Researcher: The binder covers a largely hydrophobic patch of strands and loops on the Rieske domain of choline monooxygenase from Atriplex hortensis.

The target sequence is: WQVAGYSDQVKEANQYFTGTLGNVEYLVCRDGEGKVHAFHNVCTHRASILACGSGKKSCFVCPYHGWVYGMNGSLTKASKATPEQSLNPDELGLVPLKVAVWGPFILI

The starting design, a 73-residue minibinder, is: MLFSKREKRIMRRHMNRILSLPDHKKYISDLDLMYRRIRENLDIIVKILRKNGYSEKEVQELKDQVYFFADNA

Backbone model:
């Protein structure tokens, strides 16, 4: 476990932040139900970086082909998906990381 | 709650020290030393939390999480 950030960066629904711990690029966000999630910050289509900086969004959109991910990591829209990808969209959500919230700290 | 850059740096440093201490549990023959080190680092963080408006309930919740982690690591 390491400190990845602070809970005030995701105090409201749809807030997110990004960072790096060692060689791991991560994304932390709060969904509309108030749950905090962490993911590898990688689009599951072409392995590009999905999000930058910090802010507030209702979804994440990959900059290359416009794949759309919900704040819970689910793939909600997949343009130019192969037939195989279209058959198994649930397998193409963001890759989760374990996350804990301890007072002011977000741990990964 | 807005922490200064210096406060964030201090809190991150001391929390990361706490998080690393149980990794040495099998090499530390004195568990009292491990928990003493946890207490020392946590006191620094708690001082910053109190200065920045954290309630004693919120402080105690963090302490409980840290010691539960240490007991079960």

How do they meet?

Modeller: The binder's first helix lies across target W1, Q2, V3, Y6, W102, F105 and L107. Its second meets P104 and F105, and its third mainly W102. Every structure and outcome here is a computational prediction, with no binding measurements behind it.

Researcher: Binder N16, in the first helix, rests against target V3 and hydrogen-bonds to its backbone. Is the N16F variant a stronger binder than the start, or a weaker one?

Modeller: Neither; it is predicted to bind equivalently. F16 finds no lasting contact, and binder L19 and L62 lose target L107 and F105, respectively. The contacts don't explain why this costs so little. The starting design remains the current lead.

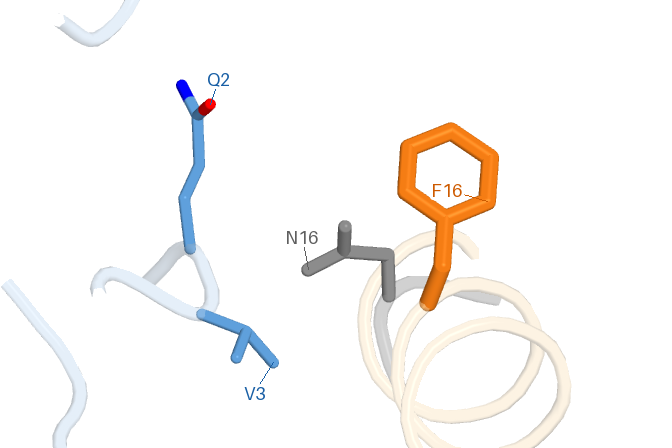
Binder mutation N16F, with the old side chain gray, the new one orange, and target Q2 and V3 blue. The close-ups each come from a single predicted structure, whose polar contacts are dashed; the discussion ignores those that don't recur across predictions.

Researcher: Binder M1, in the opening loop, grazes target D8. Q65, in the third helix, touches target W102 and hydrogen-bonds to the V101 backbone. Is binding better with M1K and Q65V?

Modeller: No, it is predicted to be far worse. The binder can no longer be placed reliably, so there are no new contacts to interpret, and neither mutation can be singled out. Both are dropped.

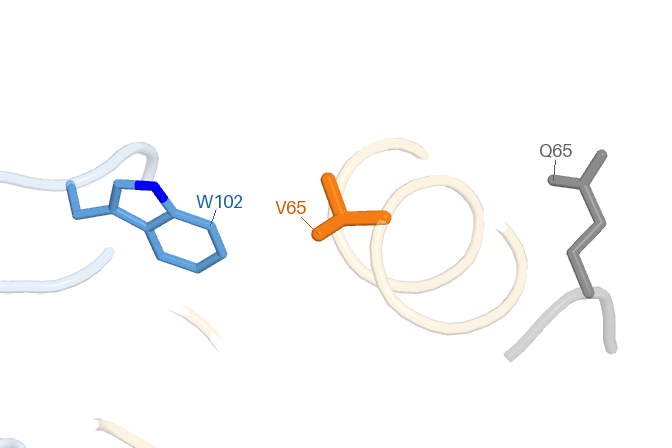
Binder Q65V near target W102, with the old binder laid onto the new pose.

Researcher: In the first helix, binder R12 touches target V3 and hydrogen-bonds to its backbone, while L19 nestles among target W1, Q2, W102 and L107. Do R12Y and L19V together tighten or loosen the modelled complex?

Modeller: They loosen it, and neither is kept. Y12 touches V3 without the hydrogen bond, and V19 reaches only W1 and W102. Valine may be too short for leucine's niche, though the tyrosine could also contribute.

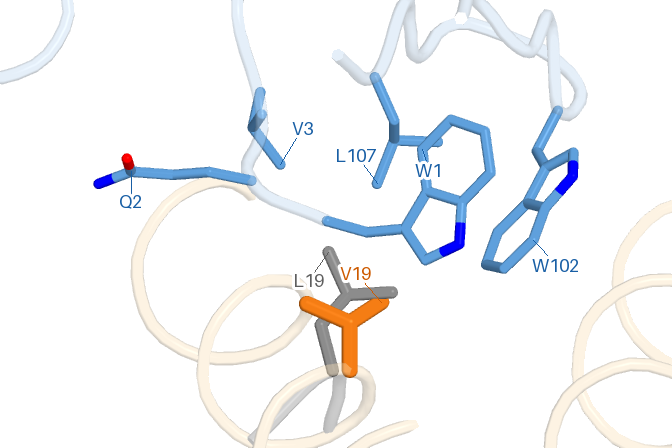
Binder L19V among target W1, Q2, V3, W102 and L107.

Researcher: Binder L2, in the opening loop, brushes target D8; R36, in the second helix, has no stable target contact; and Q65 meets target V101 and W102. What are L2P, R36K and Q65I likely to do to binding?

Modeller: Likely enhance it slightly, making this variant the current lead. P2 still brushes D8, and K36 stays uninvolved. I65 gives up the V101 hydrogen bond but remains against W102. A hydrophobic side chain plausibly suits that indole ring, although the three mutations' effects can't be separated.

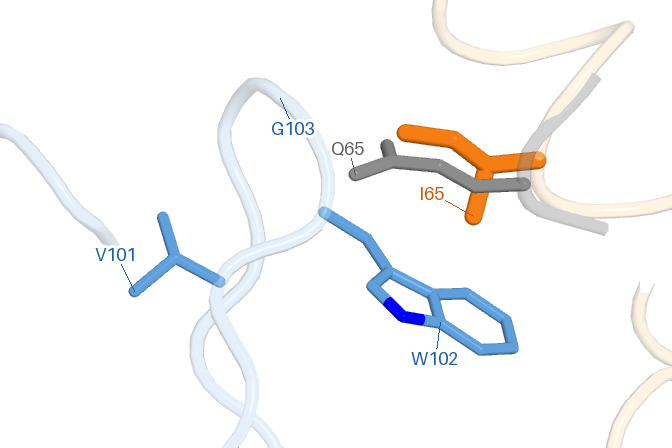
Binder Q65I beside target V101, W102 and G103.

Researcher: Binder L49, in the second helix, leans on target P104. Is L49M enhancing, neutral or detrimental for affinity?

Modeller: Neutral, by prediction. Methionine covers the same proline, suggesting that either hydrophobic side chain serves. The current lead is unchanged.

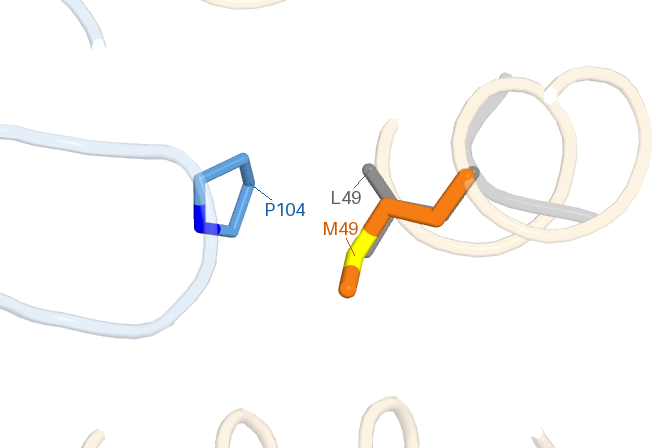
Binder L49M beside target P104.

Researcher: Would L49M combined with R12A disrupt binding? That replaces both the leucine on target P104 and the arginine bonded to target V3.

Modeller: No, it slightly enhances predicted binding, and both mutations join the current lead. M49 touches P104, and A12 touches V3 without the hydrogen bond. Since L49M alone is neutral, the gain probably comes from R12A or the pairing. A small, helix-favoring alanine may sit more easily against the target strand.

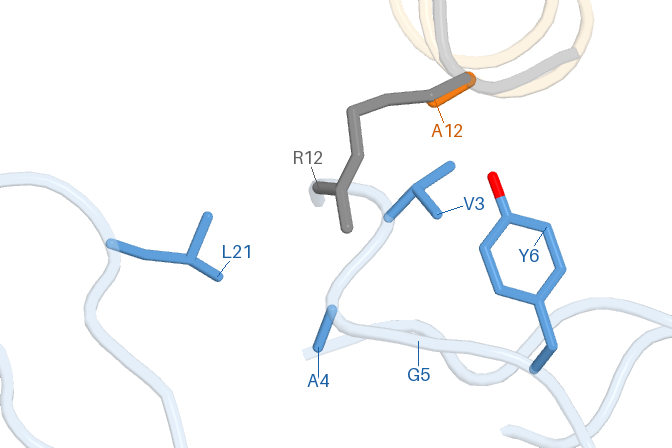
Binder R12A with target V3, A4, G5, Y6 and L21.

Researcher: Binder K8, in the first helix, lies against target Y6 and shares a backbone hydrogen bond with it. Does K8Q make a stronger binder than the current lead, or a weaker one?

Modeller: A stronger one in the model, and it becomes the current lead. Q8 preserves both interactions. Binder M1 now touches target Y6 and Q9 and forms a backbone hydrogen bond with D8, while binder M11 loses a contact with target P104. Removing the charge may help the opening loop settle onto the target.

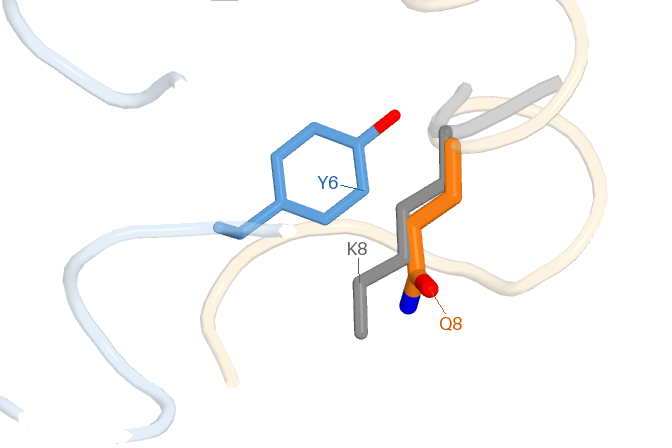
Binder K8Q beside target Y6.

Researcher: Binder I65 sits against target W102. Does the design bind better with I65L?

Modeller: No, predicted binding is about the same, so I65 stays. Leucine also meets W102, while binder M11 gains target P104 and binder M15 loses W102. These equally sized hydrophobic residues seem interchangeable here.

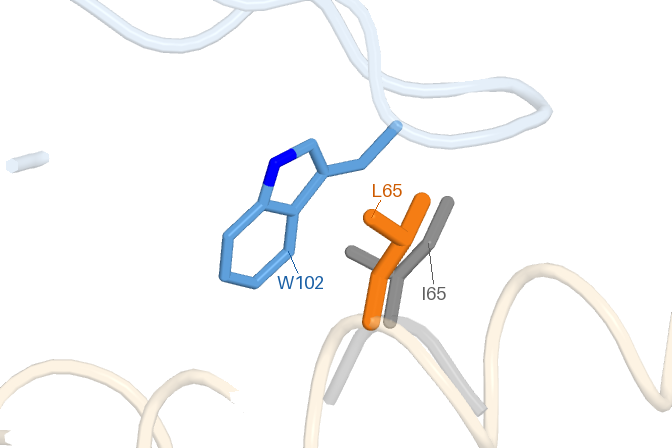
Binder I65L beside target W102.

Researcher: Binder M1 contacts target Y6, D8 and Q9, and M11, in the first helix, presses on target F105. Do M1L and M11Y tighten or loosen the computed complex?

Modeller: They loosen it greatly and are discarded. No dependable binding arrangement emerges. A rigid tyrosine might not fit where methionine bends against F105, but this variant can't separate that from the change at position 1.

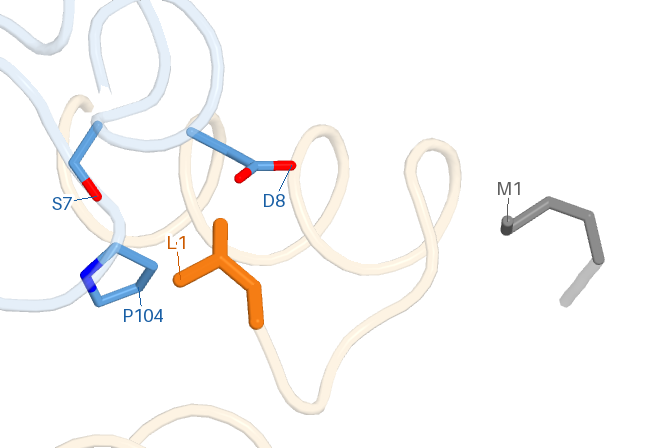
Binder M1L with target S7, D8 and P104, the old binder overlaid on the new pose.

Researcher: What is M11F alone, replacing that methionine against target F105, likely to do to binding?

Modeller: Likely diminish it severely, so M11 stays. Again the binder's placement is uncertain. One mutation suffices here, which suggests that position 11 lacks room for an aromatic ring, whether phenylalanine's or tyrosine's.

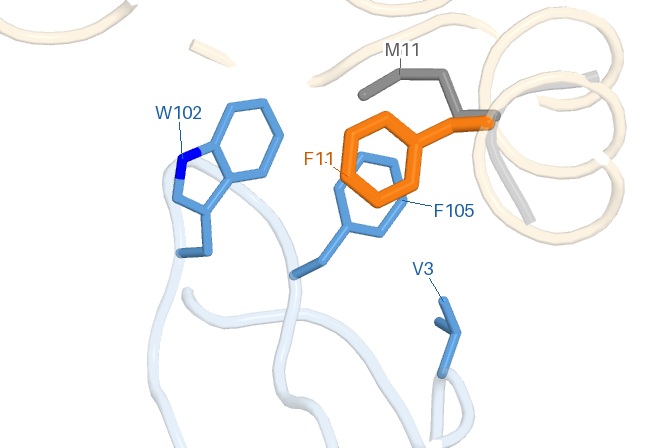
Binder M11F with target V3, W102 and F105, the old binder overlaid on the new pose.

Researcher: How would you classify M1K alone, replacing the methionine on target Y6, D8 and Q9: enhancing, neutral or detrimental?

Modeller: Neutral for predicted affinity, and it isn't kept. K1 only skims D8, and binder P2 loses its D8 contact, but binder A12 gains a backbone hydrogen bond to target Y6, perhaps compensating. This casts suspicion on Q65V in the earlier pair, though that variant came from a different parent design.

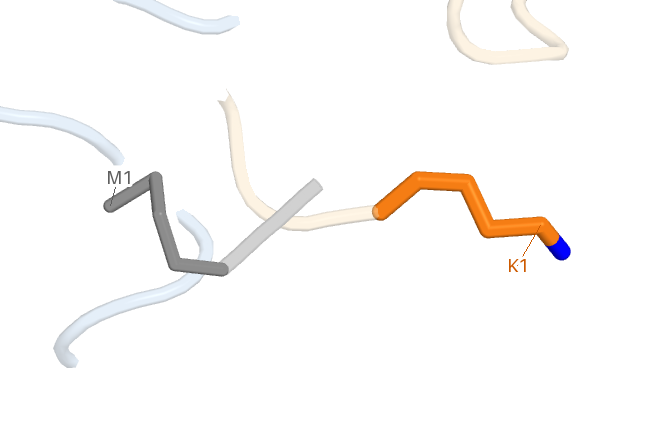
Binder M1K, with the old binder laid onto the new pose and no target residue close enough to draw.

Researcher: Binder F69, in the third helix, rests on target W102. Would F69H disrupt binding?

Modeller: No, modelled binding looks undisturbed. Histidine keeps that contact, although binder M15 loses its own with W102. A smaller, more polar ring apparently suffices. The current lead retains F69.

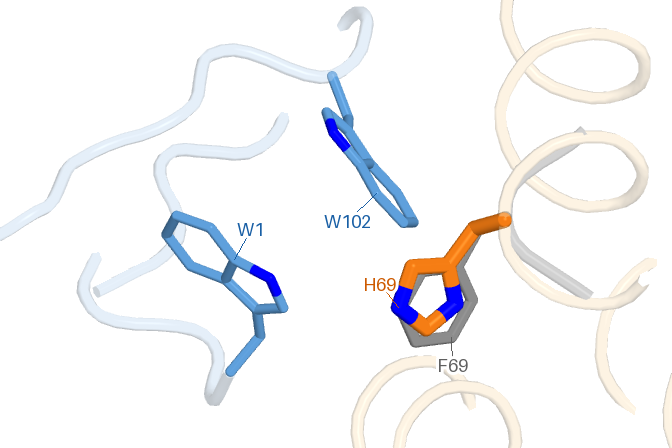
Binder F69H beside target W1 and W102.

Researcher: Binder M11 touches target F105, F69 touches target W102, and V46, in the second helix, has no persistent target contact. Is binding better with M11L, V46A and F69A?

Modeller: No, it is predicted to be worse, and none is carried forward. L11 reaches target Y6 and F105, and A69 still meets W102, but binder M1 lets go of target Y6, D8 and Q9. Branched leucine might shift the first helix, or the alanines might thin the packing within the binder and over W102; the cause isn't isolated.

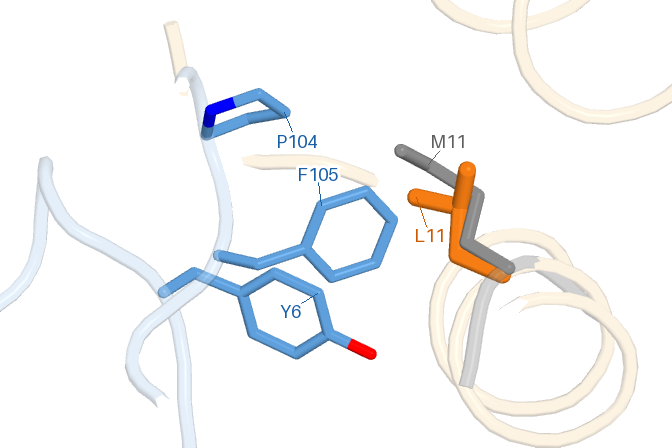
Binder M11L with target Y6, P104 and F105.

Researcher: Binder V66, in the third helix, also lies against target W102. Does V66S tighten or loosen the complex?

Modeller: Neither; the modelled complex holds about as well, so V66 stays. Serine hardly reaches W102. However, binder M11 gains target P104, F69 gains target W1, and A12 forms a backbone hydrogen bond with target Y6, possibly offsetting the loss.

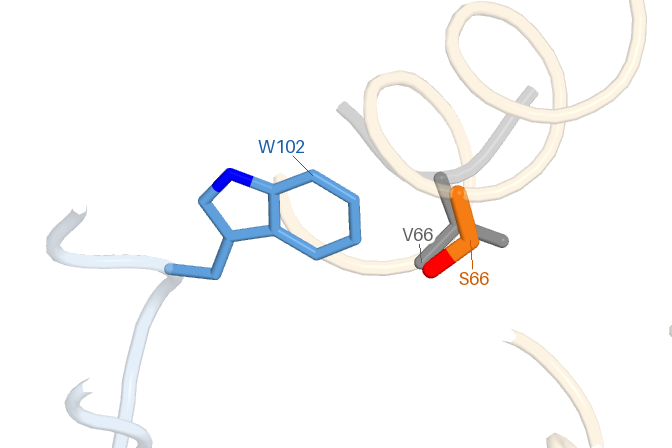
Binder V66S beside target W102.

Researcher: Which design comes out best overall?

Modeller: The one carrying L2P, K8Q, R12A, R36K, L49M and Q65I. It is predicted to bind far better than the start, with a confidently modelled interface.

Its sequence is: MPFSKREQRIMARHMNRILSLPDHKKYISDLDLMYKRIRENLDIIVKIMRKNGYSEKEVQELKDIVYFFADNA

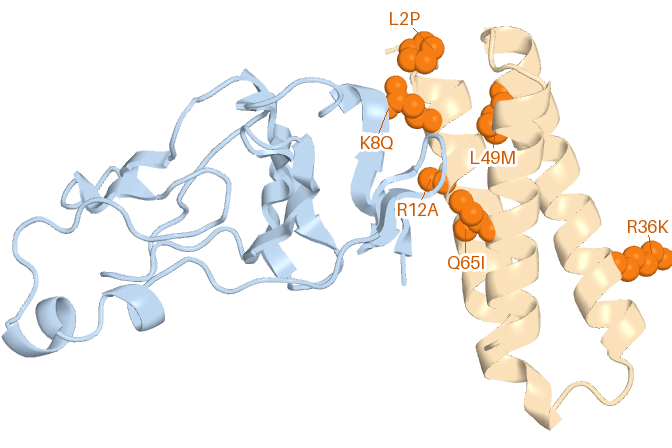
The whole final complex, with the target pale blue, the binder pale orange, and side chains that differ from the start as orange spheres.

Researcher: What does this target want from a binder?

Modeller: The predictions favor hydrophobic cover over target W102, P104 and F105. Binder M15, L19, L62, I65, V66 and F69 surround W102; M11, M15, I45 and L62 meet F105; and F3, M49 and Y54 cover P104. Along target V3 and Y6, they favor neutral glutamine at binder position 8 and probably a small residue at 12.

Binder positions 1, 16, 49, 66 and 69 each tolerate a substitution, and the original hydrogen bonds from 12, 16 and 65 appear dispensable. Position 65 takes isoleucine or leucine, while valine is suspect there and at 19, though only from combined mutations. Above all, the predictions favor keeping flexible methionine at position 11 and avoiding an aromatic ring there.